# Fitting a minibinder to a DUF4258 protein

How does a small protein grip a surface where greasy and aromatic patches lie among charged side chains? It has to cover the nonpolar parts while finding partners for the polar groups it takes out of water. A bacterial DUF4258 domain-containing protein poses this problem to a 93-residue minibinder. All structures and binding effects described here are computed, and none is measured in a laboratory.

Target sequence: MDLREIRQLVRQGDYEFSVHAQQERLEDNLDITEIESALLGNAEILEEYPNDPRGESCLVLGFTESRPAHVVLGWAKRKLDGSKRLRIITVYIPRLPKWANPRTRGITI

Starting binder: GKSNEYYIFLASLSEEERALEEFMQDIVDEAIAAVSSGELSEKEAAKKYGKKIKKSKFWKNKKFRKKLKAFLKILKINIREERLLAERRLRLQ

In silico complex, binder last:
């Protein structure tokens, strides 16, 4: 997965949310446009999970106007229209203790 | 070695709790497919799949009632947002 393809699919609306991601973003008061802006703005891939048996995924750090956001992206299972589609697996605000800052994992206990 | 946060979350769940996550995802997938095909309106899908949730074995378990009530509240949002994304994709063709 790479940012160029991710951004292209986001601009085209070729993504979907998992139920978990919808629940998490609503709890954090993150709307869809904020998540899109975070992915289309100053974003970077922090971690890659290429060998997960459930499919490859990656962790993207992006920024809303007011907050950093972590977006976990994978691929949707179905391509009914024949094109690639992203799946937003989860979305959250990085915070202690797991994240010491938006880019750096905290101390493992 | 590292896993994404959702898979860490799933690993922390009991078998029954994971089954609930899968059930909720299936409900949304079916509702979106029915609305996207034109078979149901958003209102009809929310009503039909809301009833399916309330008839499920998970609804009978008080442990899950709070989570399923929250899920019912967002079901309409999920359906509407997917319809709006589908409309956006058509406009970009």
């Amino acid at each position: 997965m790479d940012l160029r393809e991710i951004r292209q699919l986001v601009r085209q609306g070729d993504y979907e949310f998992s139920v978990h991601a919808q629940q998490e973003r609503l709890e954090d008061n993150l709307d869809i446009t904020e998540i899109e802006s975070a992915l289309l703005g100053n974003a970077e891939i922090l971690e890659e999970y290429p060998n997960d048996p459930r499919g490859e995924s990656c962790l993207v750090l992006g920024f809303t106007e007011s907050r950093p956001a972590h977006v976990v992206l994978g691929w949707a299972k179905r391509k009914l229209d024949g094109s690639k589609r992203l799946r937003i697996i989860t979305v959250y605000i990085p915070r202690l203790p797991k994240w010491a800052n938006p880019r750096t994992r905290g101390i493992t206990i | 070695g590292k896993s994404n946060e959702y898979y860490i979350f799933l690993a922390s769940l009991s078998e029954e709790e994971r089954a609930l996550e899968e059930f909720m995802q299936d409900i949304v997938d079916e509702a979106i497919a029915a609305v996207s095909s034109g078979e149901l309106s958003e209102k009809e899908a929310a009503k039909k799949y809301g009833k399916k949730i309330k008839k499920s074995k998970f609804w009978k378990n008080k442990k899950f009632r709070k989570k399923l009530k929250a899920f019912l509240k967002i079901l309409k949002i999920n359906i509407r947002e997917e319809r709006l994304l589908a409309e956006r994709r058509l406009r970009l063709q």

Each trial mutates the incumbent, the best design so far, and is compared with it. Target residues are always labelled as such, and all others belong to the binder.

## Helix 4 and the amino-terminal end

Problem. In helix 4, I74 lies against target Q23 and L26, and I77 grazes target R25. What follows from I to L at position 74 with I to M at position 77?

Solution. The pair is predicted to be neutral, so the starting design stays. L74 keeps only target L26, which M77 now touches too. One hydrophobic arrangement seems to stand in for another.

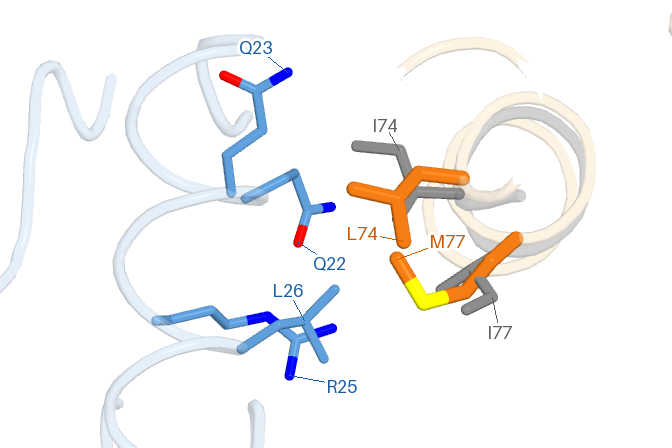
I to L at position 74 and I to M at position 77 near target Q23 and L26, with old side chains gray, new ones orange and target residues blue. These views use one predicted model apiece and draw its polar contacts as dashes; the description keeps to bonds found in a majority of the models.

Problem. Y6 in helix 1 rests on target H20, I89 and T90, while L10 has no lasting partner. How does Y to W at position 6 fare with L to A at position 10?

Solution. The variant ranks far worse and cannot be placed reliably on the target. The larger ring may fit poorly, or the smaller alanine may remove support.

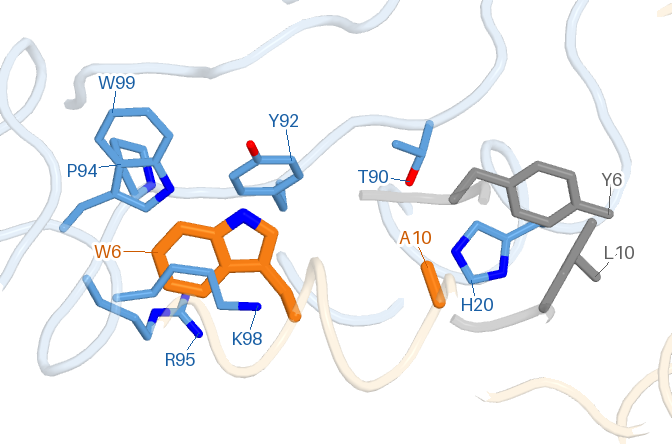
Y to W at position 6 and L to A at position 10, overlaid on the earlier pose near target H20 and T90.

Problem. S3 brushes target Y49 and D52, and E5 lies on target Y92 while pairing with target K98. What comes of S to K at position 3 and E to Y at position 5?

Solution. Predicted binding is greatly reduced. The binder shifts, with the K3 backbone hydrogen-bonding to target R105. Y5 bonds to target E24 and touches target T90 and Y92. These contacts may not repay the lost salt bridge.

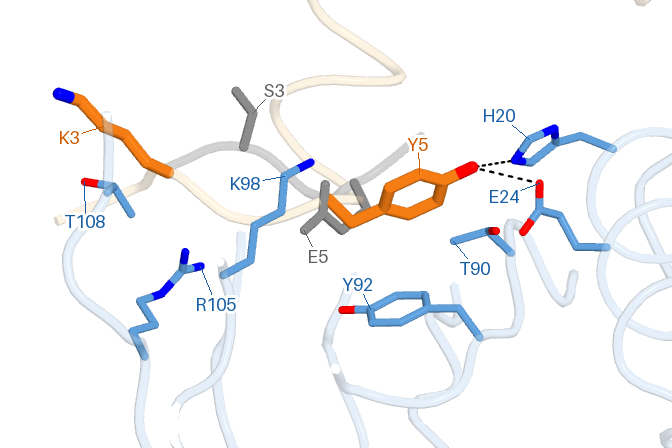
S to K at position 3 and E to Y at position 5, with target E24, Y92, K98 and R105.

Problem. Y7 leans on target D52 and R54. E81 hydrogen-bonds to target Q22, pairs with target R25 and touches target I32. What do Y to N at position 7 and E to D at position 81 do?

Solution. They are predicted to be beneficial, and both enter the incumbent. N7 hydrogen-bonds to target D52 and R54, while D81 keeps only target Q22. L10 now reaches target R54, and M24 target V19. An amide both donates and accepts hydrogen bonds, which plausibly suits this acid and base, though neither mutation is tested alone.

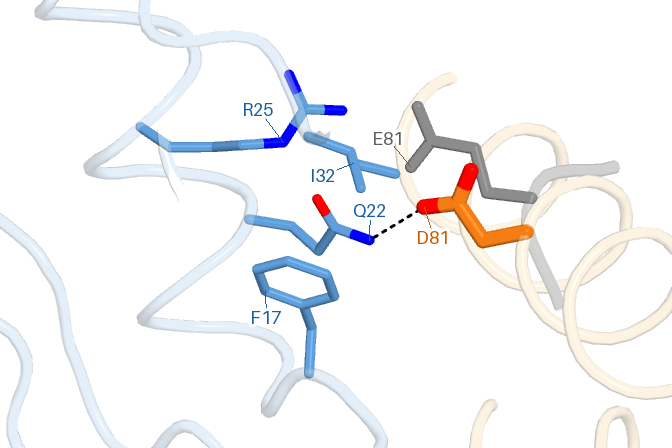
E to D at position 81, with target Q22, R25 and I32.

## Helix 1 and its neighbours

Problem. N4 touches target Y49 and V72 and bonds to target D52 and S57, while N7 bonds to target D52 and R54. How do N to T at position 4 and N to Y at position 7 compare?

Solution. They rank far worse. T4 keeps the packing without the hydrogen bonds. Y7 lies against target D52 and R54 but bonds only to the aspartate. A thinner polar network is a likely cause.

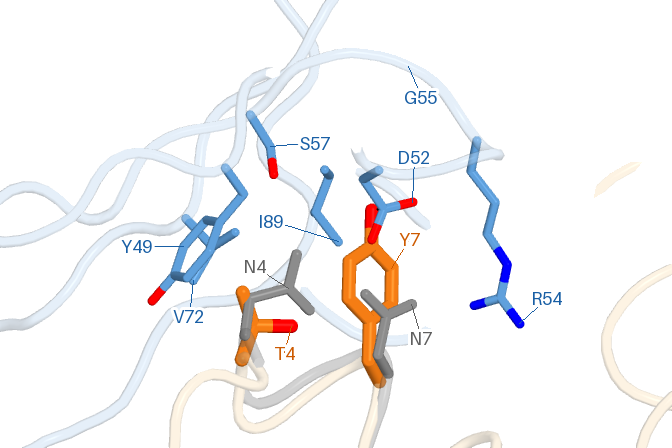
N to T at position 4 and N to Y at position 7, with target Y49, D52, R54 and S57.

Problem. E5 engages target Y92 and K98, and Y6 sits against target H20 and I89. What happens with E to F at position 5 and Y to S at position 6?

Solution. The mutations are predicted to be strongly deleterious. In a shifted pose, F5 still meets target Y92, but S6 only skims target Y49. Losing both the salt bridge and the tyrosine's packing probably explains the result.

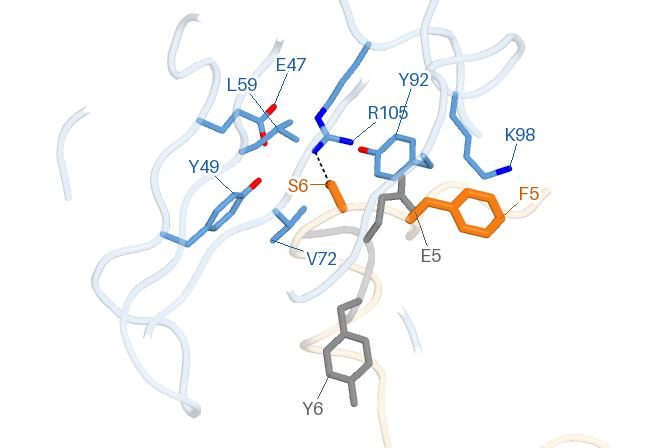
E to F at position 5 and Y to S at position 6, with target Y49, Y92 and K98.

Problem. Y6 contacts target H20 and I89. Q25, in helix 2, touches target S18 and bonds to the backbone of target V19. What about Y to W at position 6 with Q to Y at position 25?

Solution. Predicted binding is sharply reduced. W6 contacts target Y49, V72 and I89 and bonds to target S57, while Y25 bonds to target E16 and touches target R87. The contacts with target H20 and the target V19 backbone are gone, suggesting that extra bulk cannot replace the original fit.

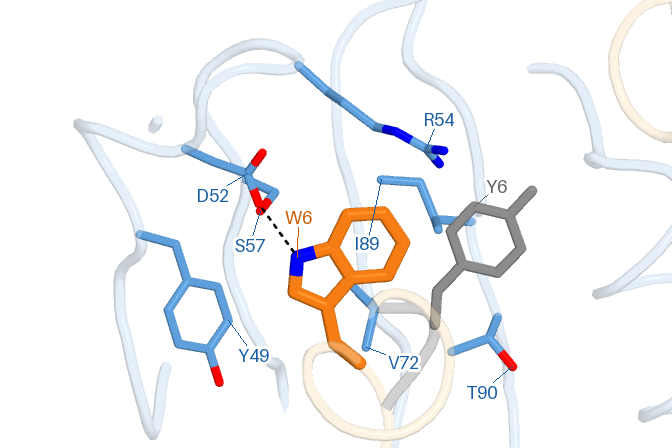
Y to W at position 6, with target Y49, S57, V72 and I89.

Problem. Y6 covers target H20 and I89, and N7 links target D52 and R54. What is the effect of Y to D at position 6 and N to D at position 7?

Solution. This pair is predicted to be very harmful. The binder moves, leaving D6 without a steady partner and D7 paired with target K98 and R105. The added negative charge may favor that basic patch over the original site.

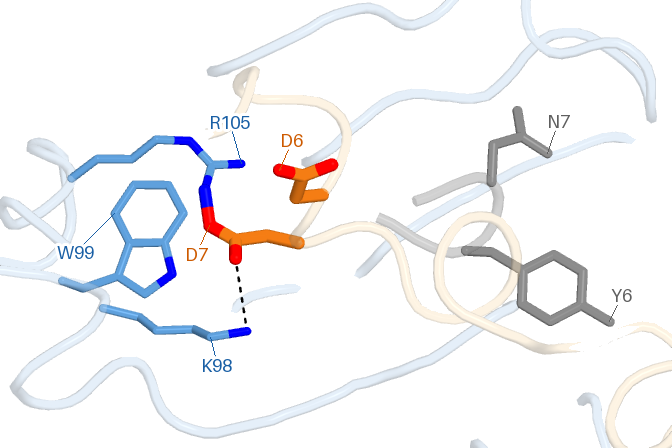
Y to D at position 6 and N to D at position 7 near target K98 and R105, with the old binder overlaid on the new pose.

Problem. N4 sits among target Y49, D52, S57 and V72, and F9 rests on target H20. Where do N to M at position 4 and F to S at position 9 leave the design?

Solution. It ranks far worse, and no dependable pose emerges. Removing the amide or the ring could be responsible, but there are no contacts to judge by.

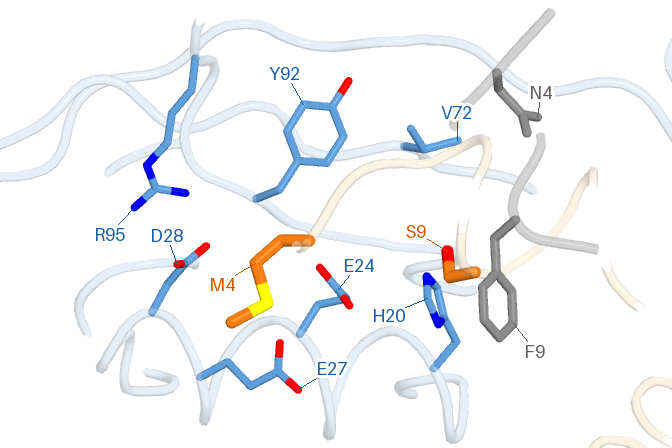
N to M at position 4 and F to S at position 9, overlaid on the earlier pose near target H20 and V72.

## Across helices 1, 2 and 4

Problem. F9 meets target H20, and Q25 meets target S18 and the target V19 backbone. What results from F to P at position 9 and Q to R at position 25?

Solution. Predicted binding is reduced. The binder repositions, with R25 forming a salt bridge to target E16 near the like-charged target R87, and P9 hardly reaching target R54. Proline may distort helix 1, and the new charge pair may draw helix 2 out of place.

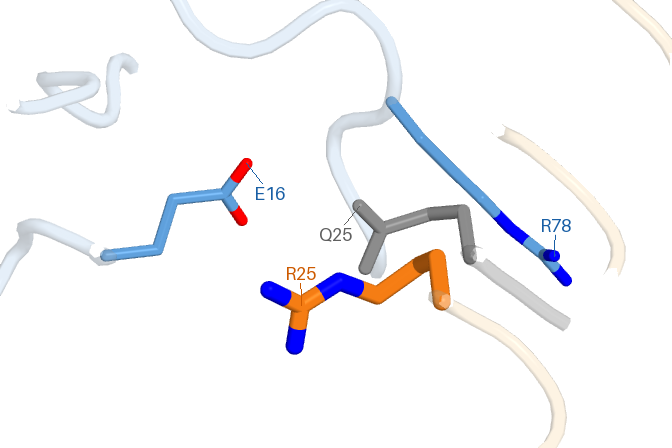
Q to R at position 25 near target E16, with the old binder overlaid on the new pose.

Problem. E5 touches target Y92 and pairs with target K98. R89 pairs with target D14 and bonds to the target G13 backbone, close to target R85. How do E to S at position 5 and R to K at position 89 perform?

Solution. They are predicted to be highly deleterious, and the binder's placement becomes uncertain. Serine lacks the charge and lysine lacks arginine's broad hydrogen-bonding group, so both ends of the interface may suffer.

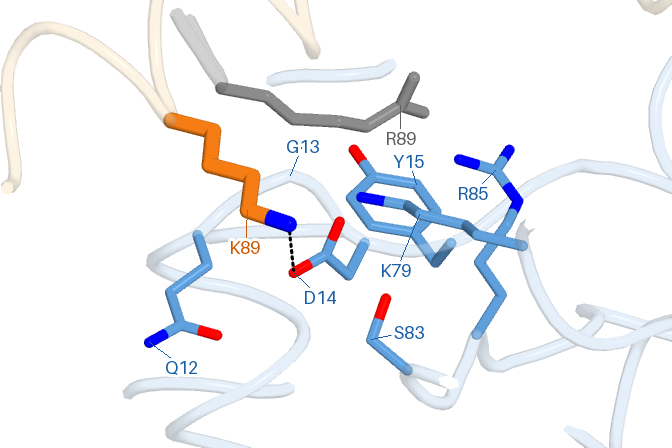
R to K at position 89, with target G13, D14 and R85.

Problem. Q25 holds the backbone of target V19, whereas K67 only grazes target Q23. What do Q to V at position 25 and K to T at position 67 bring?

Solution. The variant ranks far worse. Its pose changes, V25 scarcely reaches target R87, and T67 remains marginal. Position 25 is the likelier cause, since valine's side chain cannot make glutamine's hydrogen bond.

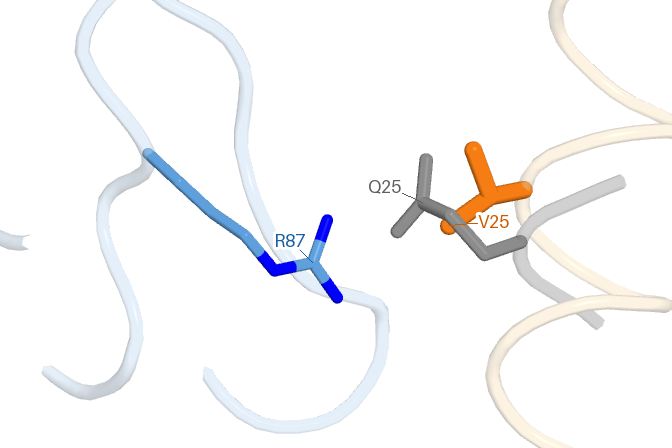
Q to V at position 25 near target R87, with the old binder overlaid on the new pose.

Problem. S36 lightly touches target R85, and I77 lies on target L26. What follows from S to A at position 36 and I to E at position 77?

Solution. Predicted binding is much reduced. A36 has no stable contact, E77 pairs with target R25, and the salt bridge from D29 to target R87 disappears. The new charge pair may be a poor trade, though the contacts do not clearly explain so large a drop.

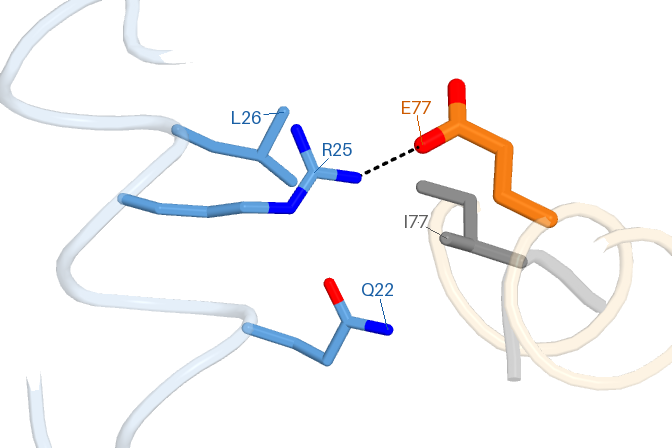
I to E at position 77, with target R25 and L26.

Problem. L10 rests on target R54, and I77 on target L26. How does the design respond to L to H at position 10 and I to L at position 77?

Solution. The mutations are predicted to be harmful. Both contacts survive, and H10 adds a hydrogen bond to target R54. These local contacts offer no explanation, although D29 again loses its salt bridge to target R87.

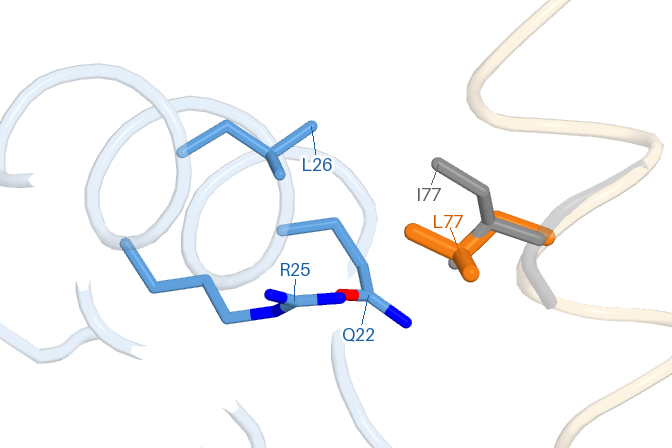
I to L at position 77, with target Q22, R25 and L26.

## The amino-terminal loop and the helical face

Problem. The S3 backbone hydrogen-bonds to target R105, and L72 makes no consistent target contact. What happens with S to P at position 3 and L to Y at position 72?

Solution. Predicted binding is improved, and the incumbent takes both mutations. P3 keeps the backbone bond, and Y72 also lacks a steady partner. Elsewhere, I32 gains target E16, while N4 loses target S57 and I77 loses target L26. Proline may stiffen the loop, or tyrosine may steady the fold, but the contacts do not settle this.

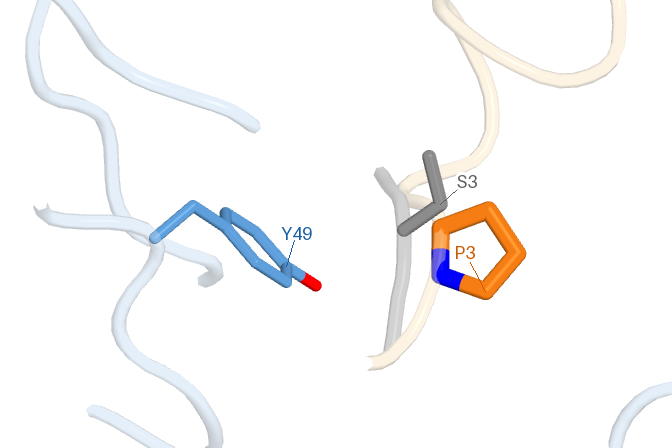
S to P at position 3, with target Y49.

Problem. N4 nestles against target Y49 and V72, and R89 engages target G13 and D14. What comes of N to L at position 4 and R to N at position 89?

Solution. The design ranks far worse. L4 has no lasting contact, and N89 hydrogen-bonds to target D14 and the target Q12 backbone. Losing the loop's packing, the salt bridge at position 89, or both probably accounts for this.

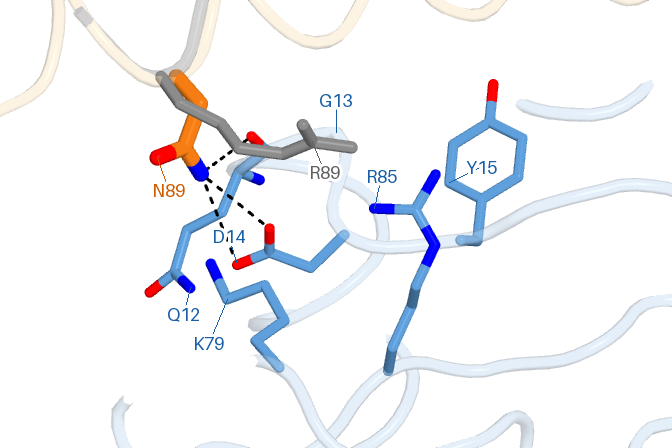
R to N at position 89, with target Q12, G13 and D14.

Problem. Y6 lies on target H20 and I89, and V28 on target V19. How do Y to Q at position 6 and V to I at position 28 fare?

Solution. They are predicted to be strongly deleterious. Q6 finds no steady partner, I28 only brushes target V19, and N7 loses its bond to target D52. The missing tyrosine is a plausible cause, though the larger isoleucine may also fit badly.

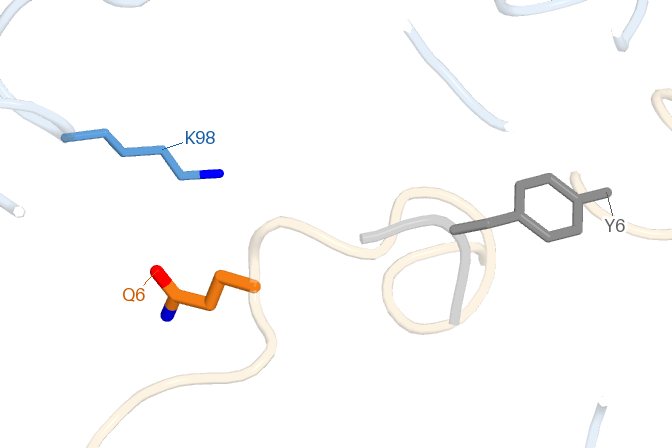
Y to Q at position 6 near target K98, with the old binder overlaid on the new pose.

## The whole interface

The best design carries S to P at position 3, Y to N at position 7, L to Y at position 72 and E to D at position 81. It ranks far better than the start, and its interface is predicted with confidence.

Final binder: GKPNEYNIFLASLSEEERALEEFMQDIVDEAIAAVSSGELSEKEAAKKYGKKIKKSKFWKNKKFRKKLKAFYKILKINIRDERLLAERRLRLQ

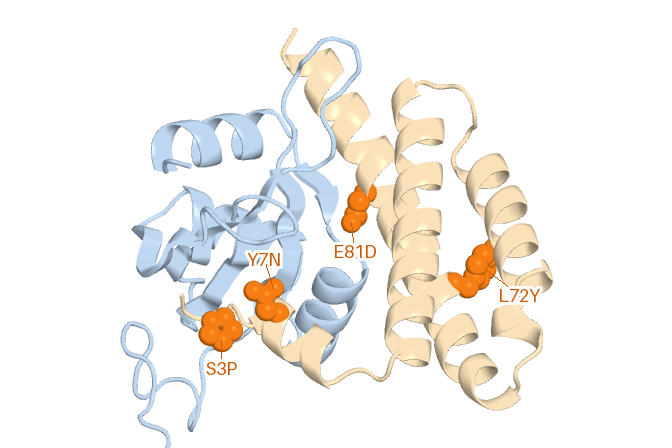
The final complex, with the target pale blue, the binder pale orange and side chains that differ from the start as orange spheres.

Because the mutations come in pairs, preferences at single positions are inferences. Around helix 1, the predictions favor asparagine at position 4 against target Y49 and V72, an acid at position 5 for target K98, and a small amide at position 7 for target D52 and R54. They favor tyrosine at position 6 on target H20 and I89, supported by the ring of F9. Every variant with tryptophan, serine, aspartate or glutamine at position 6 ranks far worse.

In the middle, the favored design surrounds target V19 with hydrophobic M24, V28 and F71 and bonds to its backbone through Q25, while acidic D29 pairs with target R87. Along helix 4, D81 bonds to target Q22, and R88 and R89 combine backbone hydrogen bonds with salt bridges to target E36 and D14, respectively. P3 and Y72 are favored as a pair.

The predictions tolerate the hydrophobic combination of L74 and M77. They disfavor variants that strip the rings from positions 6 and 9, replace the amides at positions 4, 7 and 25, or give up E5 or R89, and they give little reason to trade an existing fit for a new salt bridge.